Designing a minibinder for an IclR family transcriptional regulator

The binder covers a surface of strands, loops and a short stretch of helix on an IclR family transcriptional regulator from Gammaproteobacteria, shown here as what may be a single domain. None of these binders has been made or assayed, so every structure and outcome is computed.

Target sequence: NVSIRSIAHPYMKNLADYAGAAVALATRDRLNMIYLDVVQGKGNMTMRRQVGTYLPIHLSSMGRACLAAMPEDEREFLLNAIRNKHKEDWIKINRDLDKAFKDYQDFGYCFSIGEWHKDVNSVAVPLIHEQHGLLVFNCGGPSFIMNREKLEEDIAPRLLHMVNN

Starting binder: MTKEEIKKLIKEAKEYLERIREAKKKNDNGDDDDFDDDDDYGDVLEMFEETGTNILEKLQKELKQ

Folding the sequences together gives this model.
Amino acid sequence: NVSIRSIAHPYMKNLADYAGAAVALATRDRLNMIYLDVVQGKGNMTMRRQVGTYLPIHLSSMGRACLAAMPEDEREFLLNAIRNKHKEDWIKINRDLDKAFKDYQDFGYCFSIGEWHKDVNSVAVPLIHEQHGLLVFNCGGPSFIMNREKLEEDIAPRLLHMVNN
Amino acid sequence: MTKEEIKKLIKEAKEYLERIREAKKKNDNGDDDDFDDDDDYGDVLEMFEETGTNILEKLQKELKQ
Repeated sequence: NVSIRSIAHPYMKNLADYAGAAVALATRDRLNMIYLDVVQGKGNMTMRRQVGTYLPIHLSSMGRACLAAMPEDEREFLLNAIRNKHKEDWIKINRDLDKAFKDYQDFGYCFSIGEWHKDVNSVAVPLIHEQHGLLVFNCGGPSFIMNREKLEEDIAPRLLHMVNN
Repeated sequence: MTKEEIKKLIKEAKEYLERIREAKKKNDNGDDDDFDDDDDYGDVLEMFEETGTNILEKLQKELKQ
């Protein structure tokens, strides 16, 4: 019964080193994603301060992947809650989420391109674990390195491979 | 990569760090419209500041080779 963090950490480190970026493992708490582990490409002494950090579910690639992978009834409940909390922005939020859900159905991953912060891009892949439930892995970094093409053509396939194997 | 490509990326990394630090200052002052004052948003900005710093350091080492 080795923890999922211990099993995943070496693979996360390998990808982070390759990408020169941050790789994270997260789960959902209400309308936020909570980091369970974060690895930077150069070292991980500062990663532990990030564990337990929250990020809004509707803006992060992790949250979009989580919403995409969950059962439809649960997803619709959470989407309604997001709409009630973010009424003025809902049309844009819903459009962005619909695109993310289509990406998940087509490719198995979700993006966030400058939506959380204009200088940060990321991609995420969900994992449904028998013991730990719905988990999400993501890889994110500065947009000048992690541009859309690199995420689509290089990083997303590697992240998907990491999660599925 | 050529030394000119490395120098260009160093410039971009420095500009990225300036913008991330600006966002951290704005968040500390509560000026961010999309996120209320929240230690968690600032913590995520700090994470990506570290990412940018690591990239810059790696690029600077490569330039010296």

The 65-residue binder has two helices joined by an acidic loop. Its first helix rests against target Asp119 and Phe144, the loop crosses target Tyr54 and Pro56, and the second helix runs past target Trp116, Gln40 and Pro142. Each variant is built on the baseline, the best design so far, and compared with it.

Q: How is the F48M variant predicted to fare against the target?

A: Far worse. Binder Phe48 lies against target Trp116, Val120, Gly140 and Gly141, whereas methionine yields no reliable model of the complex. Glycines leave the backbone exposed, and a flat, rigid ring probably covers it better than a flexible chain does.

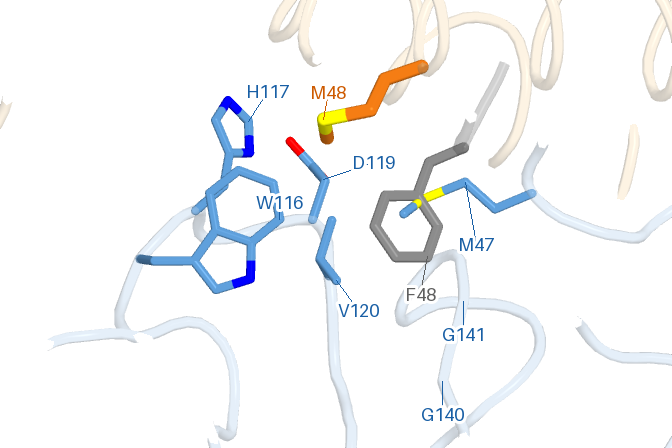
F48M near target Trp116, Val120, Gly140 and Gly141, with the old side chain gray, the new one orange and target residues blue. Dashes in these pictures mark polar contacts in a single prediction; the discussion ignores those that don't recur across predictions.

Q: After E57Y, is the binder expected to attach better?

A: No, about as before. Neither glutamate nor tyrosine at this second-helix position keeps steady contact with the target, so the baseline stays.

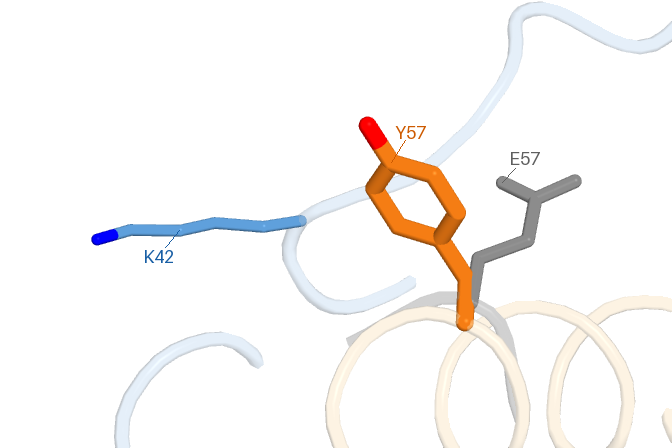
E57Y with target Lys42.

Q: What happens to predicted binding in the E12Y+F48R variant?

A: It drops sharply, and no dependable pose emerges. Binder Glu12 normally touches target Phe144. The likelier culprit is arginine, which puts a charge into the largely nonpolar site of Phe48, although the mutations are not separated.

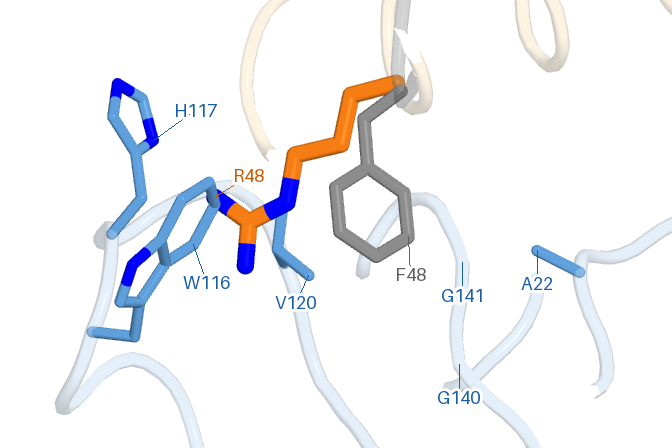
F48R, superimposed on the baseline, near target Trp116, Val120 and Gly140.

Q: Does D34R+F35Y make the binder stickier in the model?

A: Yes, and this becomes the baseline. In the binder's loop, Asp34 has no steady partner, while Arg34 grazes target Leu59 and Trp116. Binder Phe35 sits against target Pro56, Leu59 and Trp116, but its tyrosine replacement meets target His86 instead. The second helix also picks up target Tyr35, Thr53 and His117. A resettled loop or its reduced negative charge may help, but neither mutation can take the credit alone.

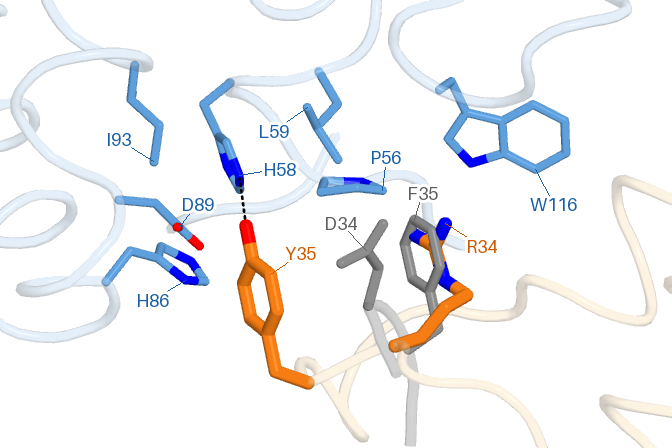
D34R+F35Y, with the binders superimposed, near target Pro56, Leu59, His86 and Trp116.

Q: How does L9F+M47L+F48E fare in the prediction?

A: Far worse. Binder Phe9 adds target Ile145 to its Phe144 contact, and binder Leu47 keeps the backbone hydrogen bond to target Gln40. Glu48, however, retains only Val120 of the ring's former partners. Stripping cover from target Trp116 and the glycines while introducing a charge probably outweighs any gains.

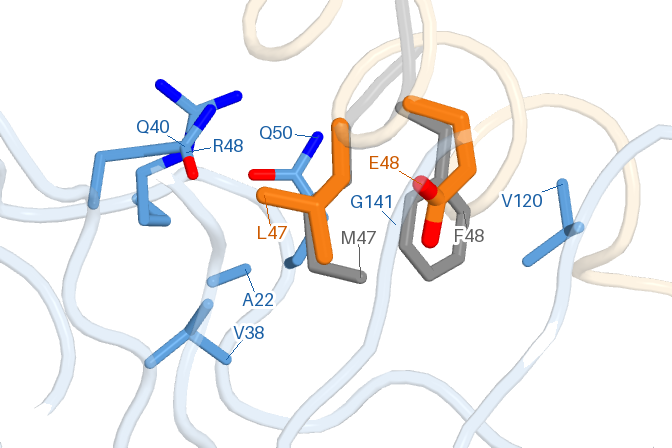
M47L+F48E near target Val38, Gln40, Val120 and Gly141.

Q: Is the binder predicted to attach better after T51I?

A: No, about as before, so Thr51 stays. Isoleucine gives up threonine's hydrogen bond to target Gln40 but fits against target Ala22, Gln40 and Pro142, while binder Glu50 now bonds to Gln40. These exchanges seem to cancel.

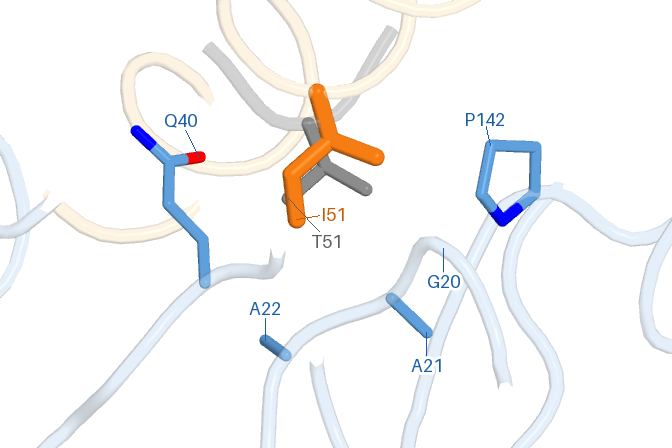
T51I near target Ala22, Gln40 and Pro142.

Q: What happens to modelled binding with V44M+E50S?

A: It goes down. Binder Met44 keeps valine's contacts with target Leu55 and Trp116 and adds target Tyr35, but binder Leu45 loses Trp116 and His117. Ser50 trades a salt bridge with target Arg49 for a hydrogen bond to Gln40. Either the longer methionine or the lost bridge could be responsible.

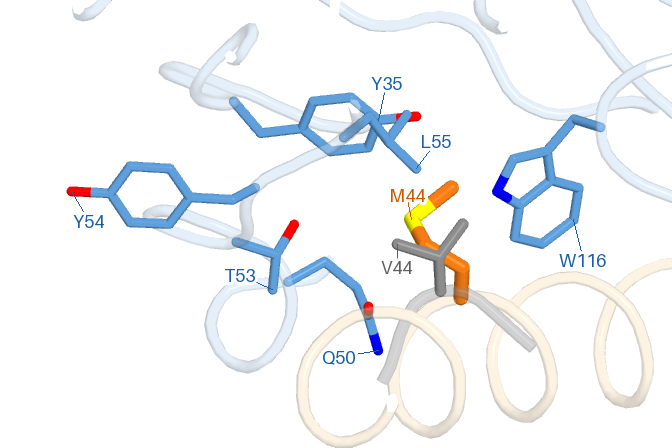
V44M near target Tyr35, Leu55 and Trp116.

Q: Is the L9T+L45M+F48Y binder predicted to be stickier?

A: No, less sticky. Binder Thr9 still touches target Phe144, Met45 still meets Trp116 and His117, and Tyr48 keeps phenylalanine's partners, so the contacts explain little. Tyrosine's hydroxyl may be awkward to bury, but the other mutations could also contribute.

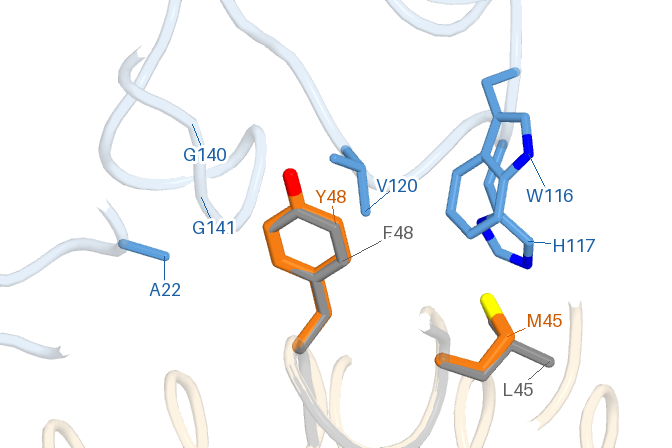
L45M+F48Y near target Trp116, His117, Val120 and Gly140.

Q: How is I20T+D43E+F48I expected to fare?

A: Far worse, with no trustworthy pose. In the baseline, binder Ile20 only brushes target His117 and Asp43 touches target Thr53. Suspicion falls mainly on position 48, where branched isoleucine is hydrophobic but lacks a flat face.

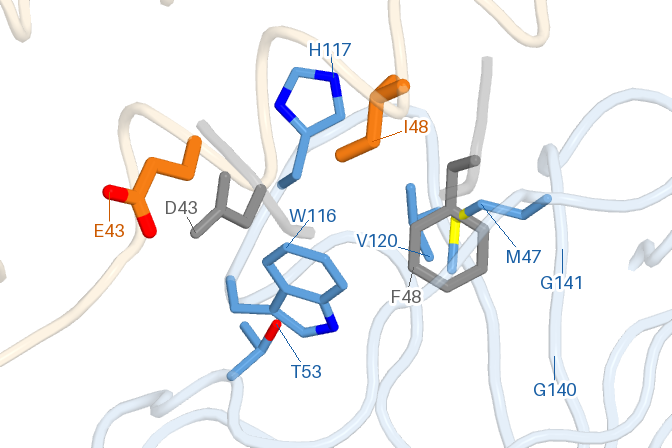
D43E+F48I near target Thr53, Trp116, Val120 and Gly140.

Q: After D43I+V44M, does the modelled binder attach better?

A: No, less well. Binder Ile43 extends beyond target Thr53 to Arg49 and Gln50, with a backbone hydrogen bond to the latter. Met44 gains target Tyr35 and Gln50 but leaves Leu55, and binder Met47 loses target Tyr35 and Val38. Both variants carrying V44M rank lower, suggesting that methionine crowds its neighbors.

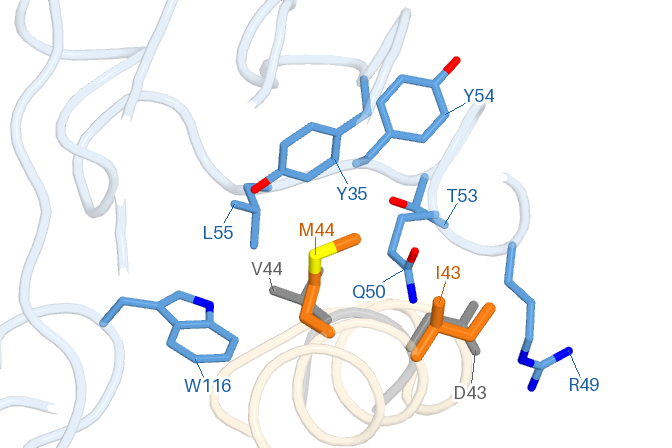
D43I+V44M near target Tyr35, Arg49, Gln50 and Thr53.

Q: What is binding predicted to do in Y41L+F48I?

A: It falls steeply, and the model finds no convincing complex. Binder Tyr41 and Phe48 both lean on target Trp116, so this variant removes aromatic partners of that large ring. Their separate costs are unknown.

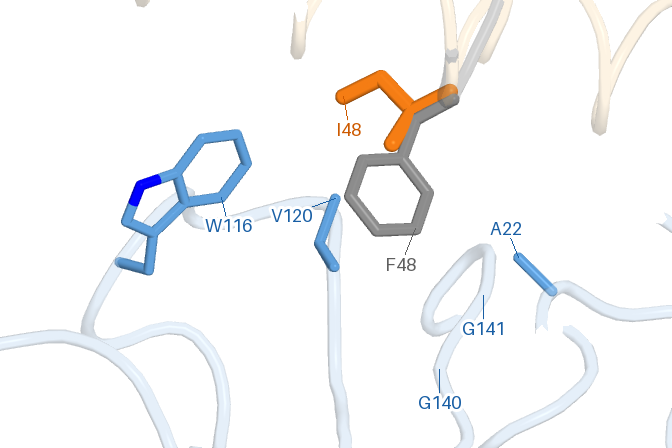
F48I near target Trp116, Val120, Gly140 and Gly141.

Q: Does E12L make the binder stickier, as computed?

A: No, about equally sticky, and Glu12 stays. Both side chains touch target Phe144. Glutamate's carbon stem may already supply what this spot needs.

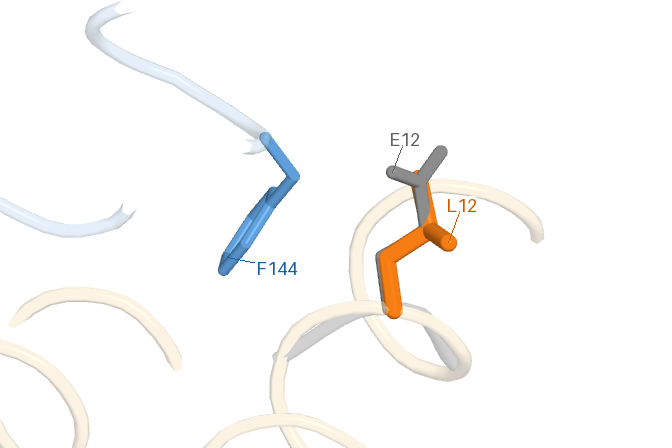
E12L beside target Phe144.

Q: How does N54E fare in the model?

A: Far worse. Binder Asn54 only skims target Gln40, and glutamate skims Gln40 and Gly41. Elsewhere, binder Phe48 loses target Gly140. These small shifts do not explain so large a drop, though a charge may be unwelcome beside the target's backbone.

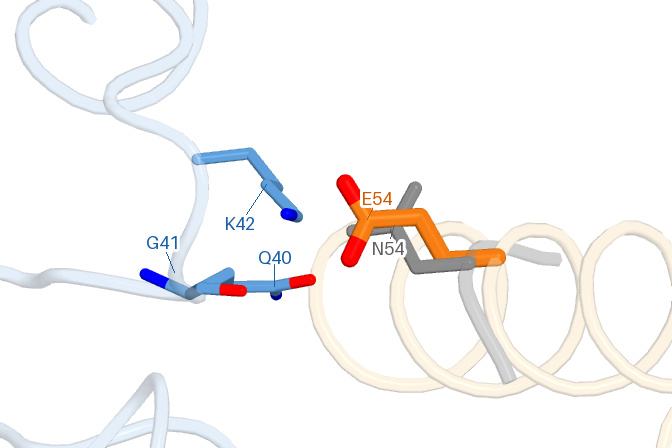
N54E near target Gln40, Gly41 and Lys42.

Q: Is attachment expected to improve after D43L+V44F+F48E?

A: No, it is far poorer, with no credible pose. These second-helix positions normally meet target Thr53, Leu55 and Trp116. Glutamate again replaces the ring at 48, and phenylalanine may be too bulky at 44, but the effects cannot be separated.

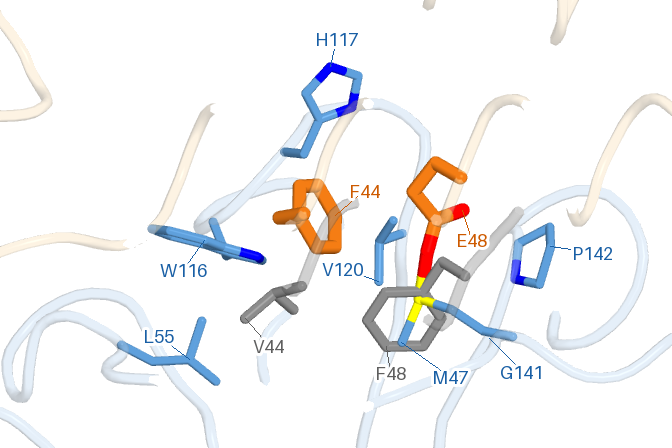
V44F+F48E near target Leu55, Trp116 and Val120.

Q: What happens to computed binding with A13G+D39T+D43E?

A: It goes down. Binder Thr39 gains target Pro56, but Gly13 hardly reaches target Phe144, Glu43 loosens the contact with Thr53, and binder Asp40 no longer nestles against Tyr54. Glycine also tends to destabilize helices, which may add to the cost.

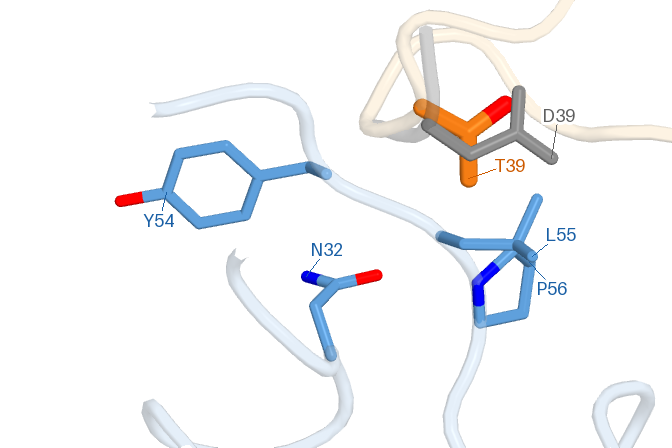
D39T near target Asn32, Tyr54 and Pro56.

Q: Is A23S+D43I+E50S predicted to make the binder stickier?

A: Yes, and it becomes the baseline. Binder Ala23 merely grazes target His117, whereas serine hydrogen-bonds to it, and Ile20 now rests there too. Ile43 again reaches target Arg49, Gln50 and Thr53, probably suiting their carbon portions, while Ser50 gives up the Arg49 salt bridge. D43I and E50S each did poorly alongside V44M, which strengthens the case against that methionine without showing which mutation helps here.

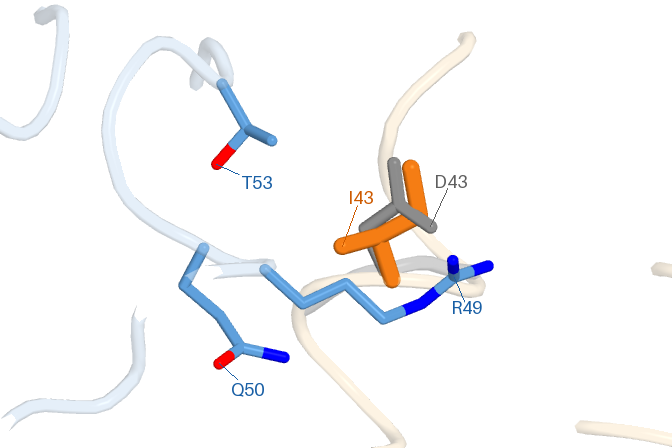
D43I near target Arg49, Gln50 and Thr53.

Q: How is the Y35T variant predicted to fare?

A: Better, so it is carried forward. Binder Tyr35 touches target His58, Leu59, His86 and Asp89, while threonine has no steady partner. Yet the backbones of binder Asp38 and Asp40 gain hydrogen bonds to target Asn32 and Tyr54, and binder Tyr41 reaches His117. Removing the bulky ring may let the loop settle more closely.

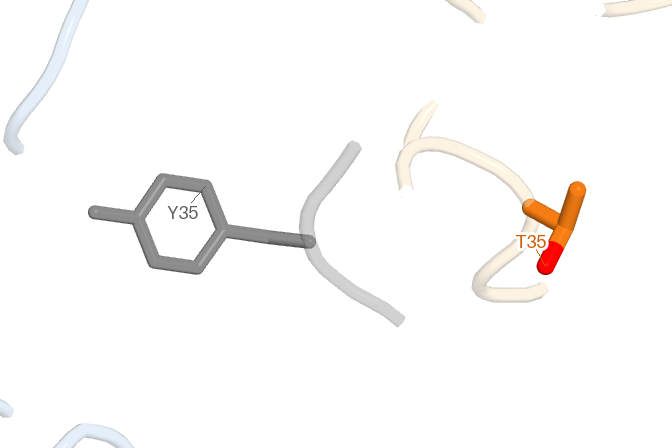
Y35T with the binders superimposed and no target residue near enough to draw.

That variant is the best overall. It carries A23S+D34R+F35T+D43I+E50S relative to the start and is predicted to bind far better, with a confidently modelled interface.

Final binder: MTKEEIKKLIKEAKEYLERIRESKKKNDNGDDDRTDDDDDYGIVLEMFESTGTNILEKLQKELKQ

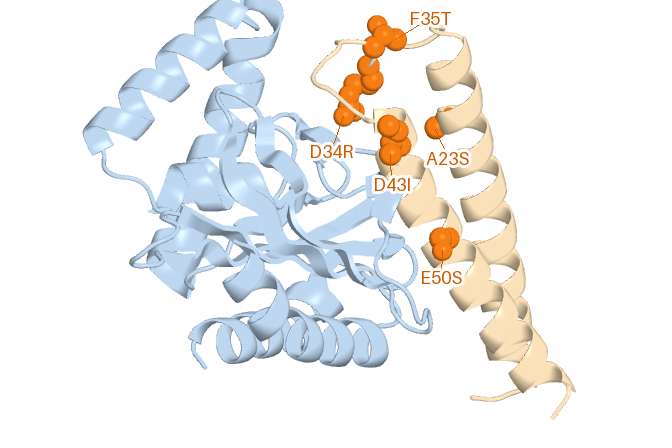
The final complex, with the target pale blue, the binder pale orange and side chains that differ from the start as orange spheres.

The predictions favor, above all, phenylalanine at binder position 48, against target Trp116, Val120, Gly140 and Gly141. Every variant replacing it ranks lower, though only methionine is tried alone. Around it, the best model uses binder Tyr41, compact Val44 and Leu45 to enclose target Trp116, while binder Leu9, Ala13 and Tyr16 cover target Phe144.

At the edges, the favored combination has serine at 23 bonding to target His117, isoleucine at 43 beside target Arg49 and Gln50, serine at 50, and neutral Asn54 bonding to the backbone of target Gly41. In the loop, it has Arg34 bonding to the backbone of target Trp116, and threonine rather than tyrosine at 35. Binder positions 12, 51 and 57 tolerate the single swaps tried. The predictions argue against losing the ring at 48 or placing glutamate at 54 and, less firmly, against larger side chains at 44.